# Fitting an antibody Fv to a bacterial Dabb family protein

The surface this antibody covers on its target, a bacterial Dabb family protein, is mostly helical, with loops and a short piece of strand alongside. It mixes nonpolar side chains with charged lysines and glutamates. All structures and binding outcomes described here are computed, and none has been measured.

Target sequence: MITHIVFFKLVESSPEIVQAVQEMLLSMQGKIPQLLHLEVGVDLVKSDRSYDLALVTRFASLGDLQTYQLHPYHAETVVPFVKKIAKSSVTVDYENK

Starting antibody: VH: QVQLVQSGAEVKKPGASVKVSCKAFGYTFTDYFLHWVRQAPGQGLEWVGWIMLISGVTNYAQKFQGRVTMTRDTSISTAYMELSRLRSDDTAVYYCAREDGPYEKKPADDYWGQGTMVTVSS VL: DIQMTQSPSSVSASVGDRVTIACRASQSEYLTLNWYQQRPGKAPQLLIYAASNLKSGVPSRFSGSGSGTDFTLTINSLQPEDFATYYCQQDKVLRWTFGGGTKLEIK

Antibody residues carry H: for the heavy chain or L: for the light chain, while target residues have no prefix. Numbering is sequential along each chain. Each design is made from the current lead, the best so far, and compared with it. The starting antibody holds that place first.

## Design 1

In CDR-H2, H:Ile54 rests on Ser27 and H:Val57 on Gln19, while L:Val93 in CDR-L3 meets Val11, Ile17 and Ile85. What follows from combining H:I54Y, H:V57L and L:V93A?

The design comes out behind in the prediction and is dropped. Its modelled placement is unreliable, so contacts cannot show which mutation is responsible.

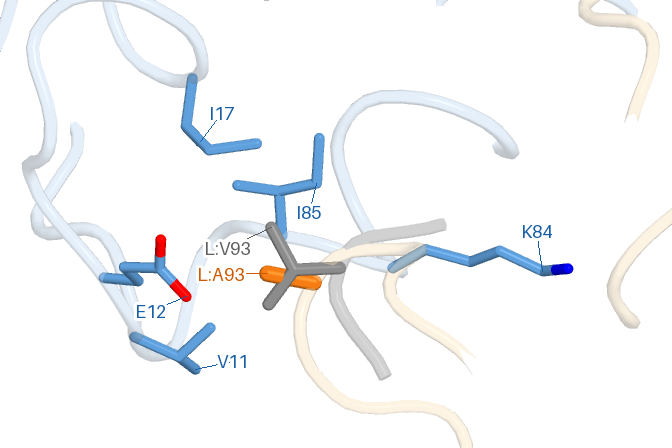
L:V93A is shown near Val11, Ile17 and Ile85, with the old side chain gray, the new one orange and target residues blue. The close-ups each come from a single predicted structure, whose polar contacts are dashed; the discussion ignores those that don't recur across predictions.

## Design 2

H:Met52 in CDR-H2 lies across Ala20, Glu23 and Met24, L:Tyr30 in CDR-L1 touches Val11 and Lys87, and L:Leu94 in CDR-L3 meets Phe81. How do H:M52G, L:Y30P and L:L94F fare together?

They give a far poorer predicted binder and are discarded. No dependable complex emerges. Removing a side chain, constraining a loop and adding bulk could each contribute.

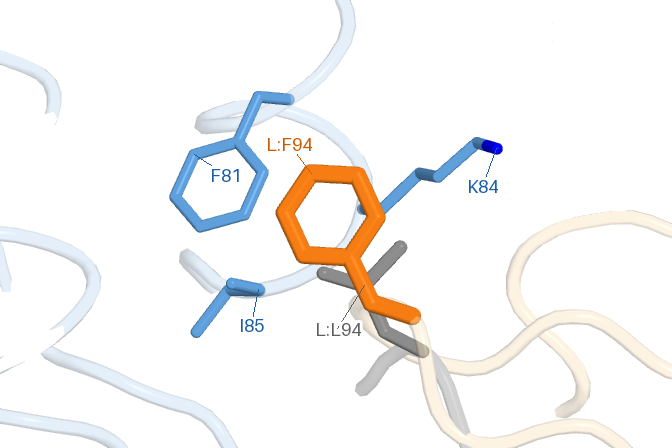
L:L94F appears beside Phe81, Lys84 and Ile85, with the variant laid onto the earlier design's pose.

## Design 3

H:I54V trims a carbon from the side chain touching Ser27. Does that matter?

The mutation is predicted to be neutral, and the current lead stays. Valine still reaches Ser27, which suggests that the extra carbon adds little. Elsewhere, H:Tyr103 loses contact with Glu76.

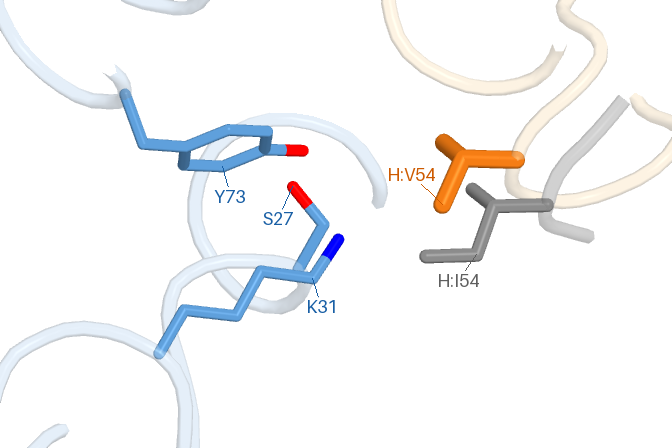
H:I54V is shown with Ser27, Lys31 and Tyr73.

## Design 4

H:Phe33 in CDR-H1 sits against Met24 and Phe81, H:Asn59 in CDR-H2 grazes Ile17, and L:Tyr30 meets Val11 and Lys87. What do H:F33K, H:N59T and L:Y30W do?

The combination is far inferior by the score and is set aside. Its binding geometry is uncertain. Putting a charged lysine against nonpolar residues is a plausible cost, though no mutation is tested separately.

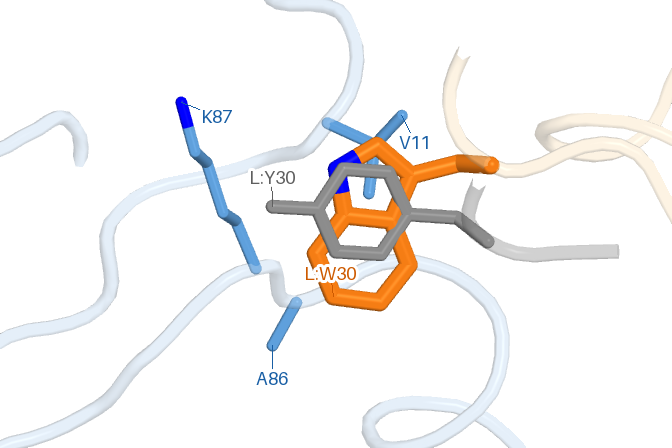
L:Y30W is shown with Val11, Ala86 and Lys87.

## Design 5

L:V93N puts an amide where valine contacts Val11, Ile17 and Ile85. How does the prediction respond?

The mutation is predicted to be strongly deleterious, so valine stays. No trustworthy pose is available, but asparagine would probably give up water here without finding hydrogen-bond partners among these nonpolar side chains.

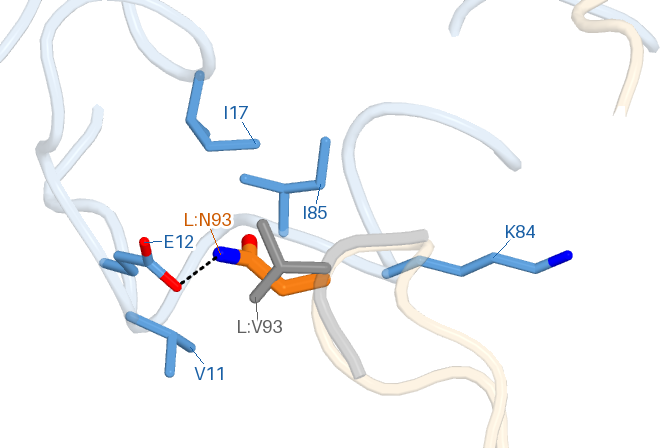
L:V93N is shown among Val11, Glu12, Ile17, Lys84 and Ile85.

## Design 6

H:Gly101 in CDR-H3 makes no lasting contact with the target. What is the effect of H:G101F?

This design comes out far ahead in the prediction and becomes the current lead. The new ring lies against Pro80, Phe81 and Lys84, and H:Phe33 gains Ala20. Covering that helical patch, including the hydrocarbon part of the lysine, likely outweighs the accompanying losses: the H:Asp31 salt bridge to Lys31 and the H:Ile54 contact with Ser27.

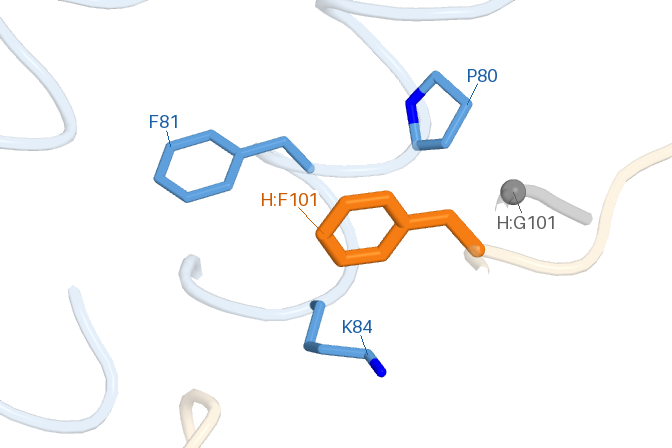
H:G101F is shown with Pro80, Phe81 and Lys84.

## Design 7

Farther along CDR-H3, H:Tyr103 leans on Glu76 and Pro80. What happens when H:Y103N replaces its ring with an amide?

The design is about level by the score and is not adopted. Asparagine only brushes Ala75 and Pro80, so the tyrosine's packing seems to contribute little overall.

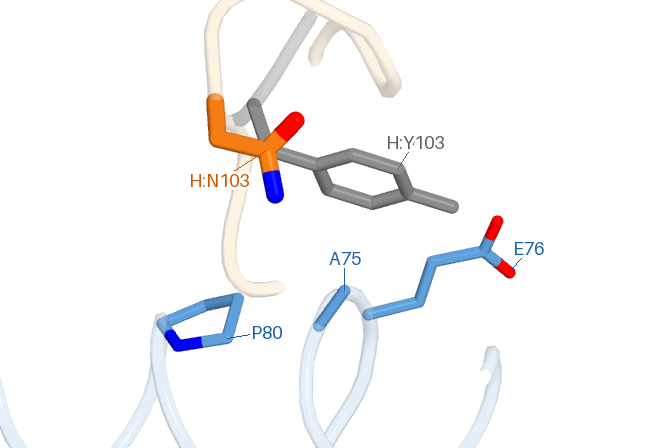
H:Y103N is shown beside Ala75, Glu76 and Pro80.

## Design 8

L:Y30I exchanges the ring against Val11 and Lys87 for a branched aliphatic side chain. How does it compare?

It makes a poorer predicted binder, and tyrosine is retained. Isoleucine holds no consistent contact with the target, suggesting that nonpolar character is insufficient without the ring's reach and shape.

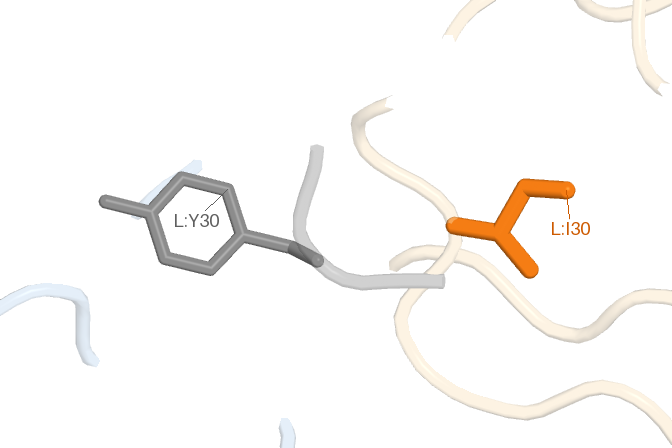
L:Y30I is shown with the old binder laid onto the new pose and no target residue close enough to draw.

## Design 9

In the current lead, H:Asp31 of CDR-H1 touches Thr77. What does H:D31F bring?

The design is inferior by the score and goes no further. Phenylalanine contacts Tyr73 instead, and H:Phe33 loses Ala20. A small acidic group may suit this site near Lys31 better than a bulky ring.

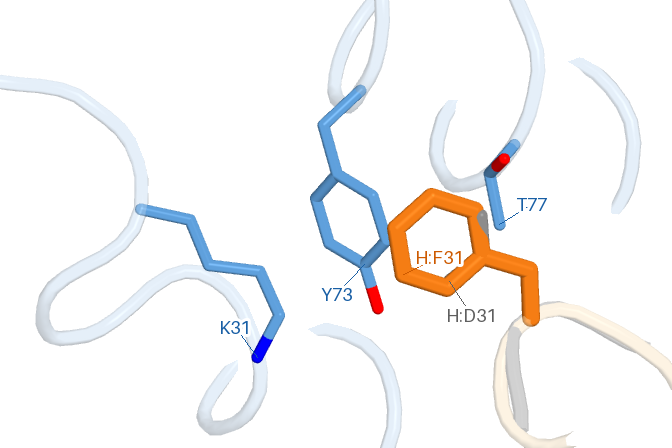
H:D31F is shown with Lys31, Tyr73 and Thr77.

## Design 10

H:Asp31 touches Thr77, H:Trp50 in CDR-H2 skims Glu16, Ile17 and Ala20, and H:Asp100 in CDR-H3 has no regular target partner. Where do H:D31Y, H:W50Y and H:D100W leave the antibody?

It falls far behind in the prediction, and none of the mutations is kept. The complex cannot be placed with confidence, leaving the cause unresolved.

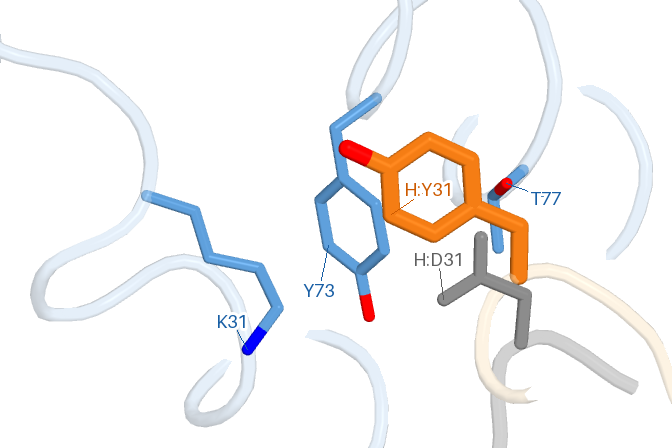
H:D31Y is shown near Lys31, Tyr73 and Thr77.

## Design 11

L:Leu94 now nestles against Phe81, Lys84 and Ile85. Does L:L94M, which gives an unbranched side chain of similar size, change anything?

The mutation is predicted to be beneficial and joins the current lead. Methionine touches the same residues, so the contacts alone do not explain the gain. Its flexibility may allow a more comfortable fit.

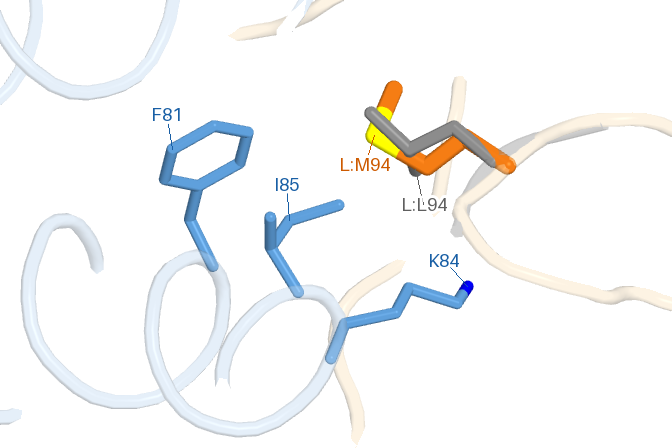
L:L94M is shown with Phe81, Lys84 and Ile85.

## Design 12

H:F101Y adds a hydroxyl to the ring covering Pro80, Phe81 and Lys84. Which ring does the prediction prefer, if either?

Tyrosine comes out behind, so phenylalanine remains. The new residue keeps those contacts and also reaches Thr77. Partly burying its hydroxyl may cost more than the added contact returns.

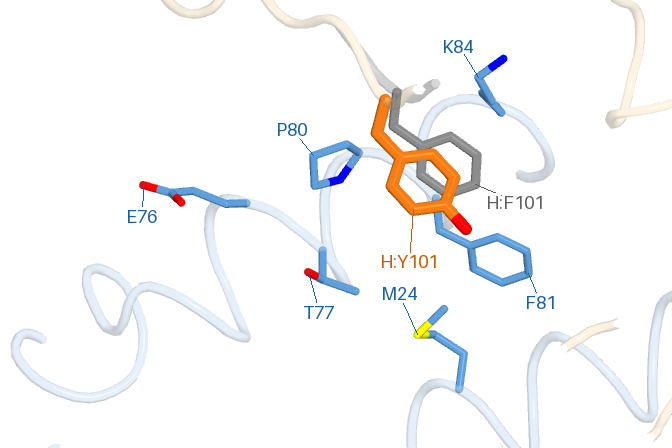
H:F101Y is shown with neighbours including Thr77, Pro80, Phe81 and Lys84.

## Design 13

L:Y30Q places a flexible polar side chain where tyrosine spans Val11 and Lys87. What is the result?

The result is a poorer predicted binder, which is not carried forward. Glutamine keeps Val11 but loses Lys87, probably because it lacks a broad face for the lysine chain to lie along.

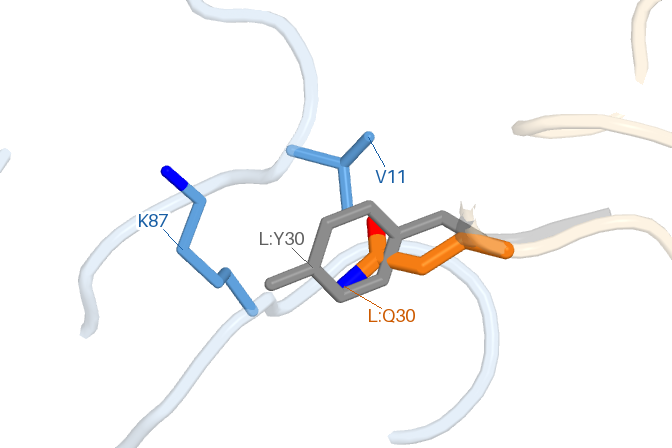
L:Y30Q is shown with Val11 and Lys87.

## Design 14

L:Val93 currently contacts Val11, Glu12, Ile17 and Ile85. How does L:V93A fare on its own?

It is predicted to be neutral, and the current lead keeps valine. Alanine still touches Val11 and Ile85. Set beside the asparagine of design 5, this suggests that the site tolerates a smaller nonpolar group much better than a polar one.

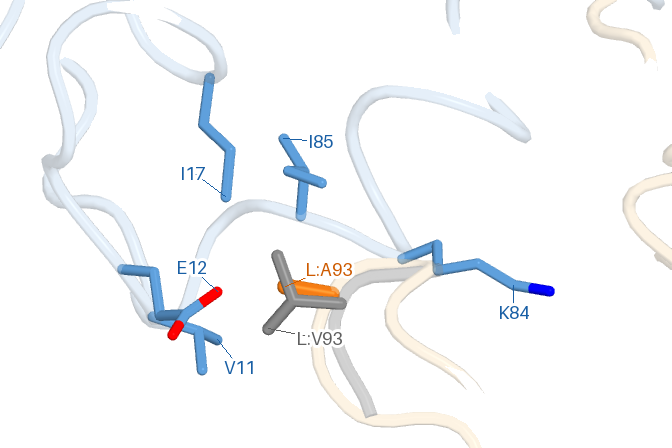
L:V93A is shown among Val11, Glu12, Ile17, Lys84 and Ile85.

## Design 15

In CDR-H3, H:Tyr103 rests on Glu76 and Pro80 and H:Lys105 has no stable target contact, while L:Lys92 in CDR-L3 just reaches Glu12. What comes of H:Y103N, H:K105D and L:K92Y together?

The design is superior by the score, and all three mutations enter the current lead. L:Tyr92 settles against Val11, H:Asn103 grazes Pro80, and H:Asp105 has no steady partner. H:Lys106 gains a hydrogen bond to the Glu76 backbone, while H:Glu99 loses its salt bridge to Lys84 and L:Val93 loses Glu12 and Ile17.

The new packing and hydrogen bond may both help. H:Y103N alone is neutral in design 7, but the gain cannot be assigned to any single mutation.

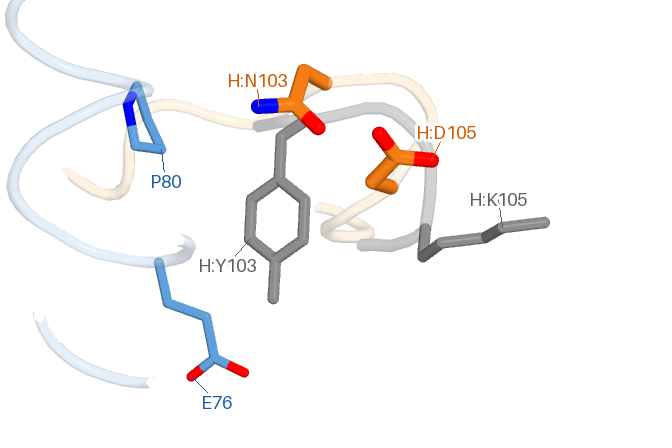
H:Y103N and H:K105D are shown with Glu76 and Pro80.

## Design 16

L:Y30F removes the hydroxyl from the ring beside Val11 and Lys87. What difference does it make?

The two designs are about even in the prediction, so tyrosine stays. Phenylalanine preserves both contacts, L:Met94 regains Lys84, and L:Arg95 forms a salt bridge with Glu12. Given the isoleucine and glutamine results, the ring appears to be the useful feature.

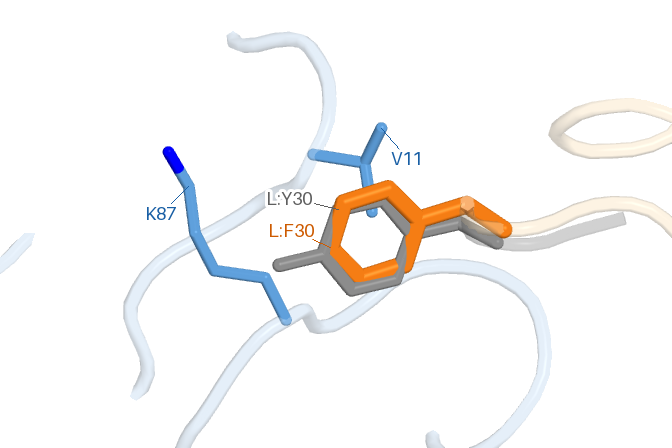
L:Y30F is shown beside Val11 and Lys87.

## Design 17

H:Met52 stretches over Ala20, Glu23 and Met24. How does the branched side chain of H:M52L perform there?

It gives a far poorer predicted binder and is rejected. Leucine reaches only Ala20, and the H:Lys106 hydrogen bond disappears. H:Trp50 gains Ala20, and H:Glu99 and L:Met94 regain Lys84, but these contacts evidently do not compensate. Methionine's length probably lets it follow the helix where leucine cannot.

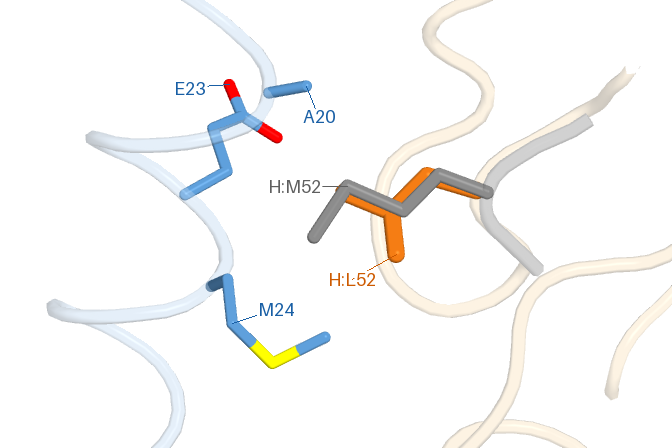
H:M52L is shown with Ala20, Glu23 and Met24.

## Design 18

L:Thr32 in CDR-L1 makes glancing contact with Lys84. What does L:T32A do?

The mutation is predicted to be neutral and is not kept. Alanine has no persistent target contact, while Lys84 regains its salt bridge with H:Glu99 and its packing with L:Met94. The threonine seems to contribute little.

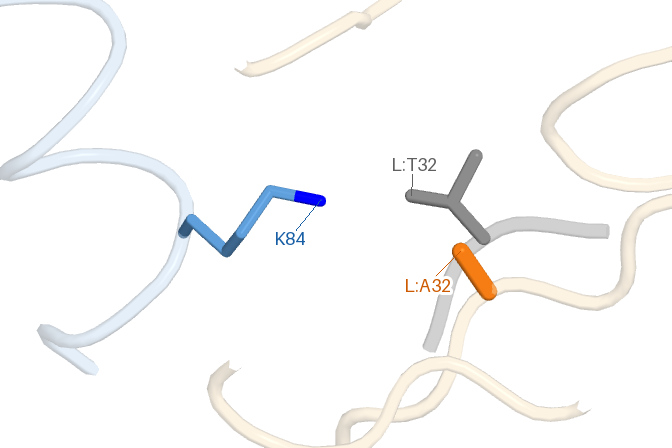
L:T32A is shown near Lys84.

## The final lead and what the target favors

Design 15 is the best overall and comes out far ahead of the starting antibody in the prediction. It carries H:G101F, H:Y103N, H:K105D, L:K92Y and L:L94M, and its interface is modelled with confidence.

Final antibody: VH: QVQLVQSGAEVKKPGASVKVSCKAFGYTFTDYFLHWVRQAPGQGLEWVGWIMLISGVTNYAQKFQGRVTMTRDTSISTAYMELSRLRSDDTAVYYCAREDFPNEDKPADDYWGQGTMVTVSS VL: DIQMTQSPSSVSASVGDRVTIACRASQSEYLTLNWYQQRPGKAPQLLIYAASNLKSGVPSRFSGSGSGTDFTLTINSLQPEDFATYYCQQDYVMRWTFGGGTKLEIK

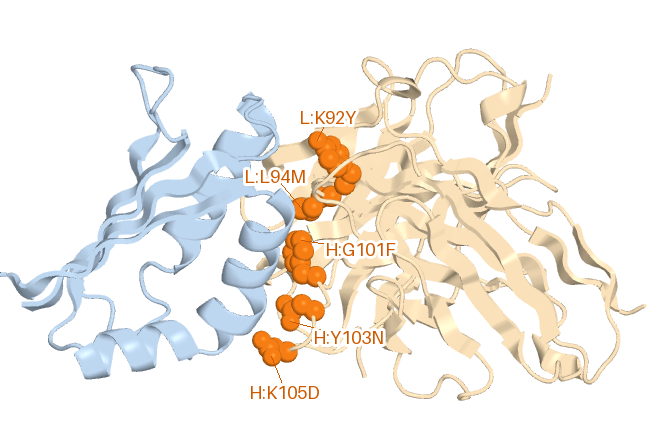
The whole final complex is shown with the target pale blue, the antibody pale orange and the side chains that differ from the start as orange spheres.

The predictions favor nonpolar cover over the helical patch of Pro80, Phe81 and Lys84. Phenylalanine is preferred at H:101 and methionine at L:94, while H:Phe33 bridges Phe81 and Met24 and L:Asp91 pairs with the charge of Lys84. Along Ala20, Glu23 and Met24, they favor the long, unbranched H:Met52, with H:Ser55 on Glu23 and H:Val57 on Gln19 nearby.

Around Val11, they favor an aromatic ring at L:30, either tyrosine or phenylalanine, and a small nonpolar residue at L:93, either valine or alanine. L:Tyr92 adds cover there, though its support comes only from the combination with H:Asn103 and H:Asp105.

The single changes to avoid, by these predictions, are a polar amide at L:93, leucine at H:52, loss of the ring at L:30, a hydroxyl on the H:101 ring and phenylalanine in place of H:Asp31. Modest trimming at H:54 or L:32 is expected to make little difference.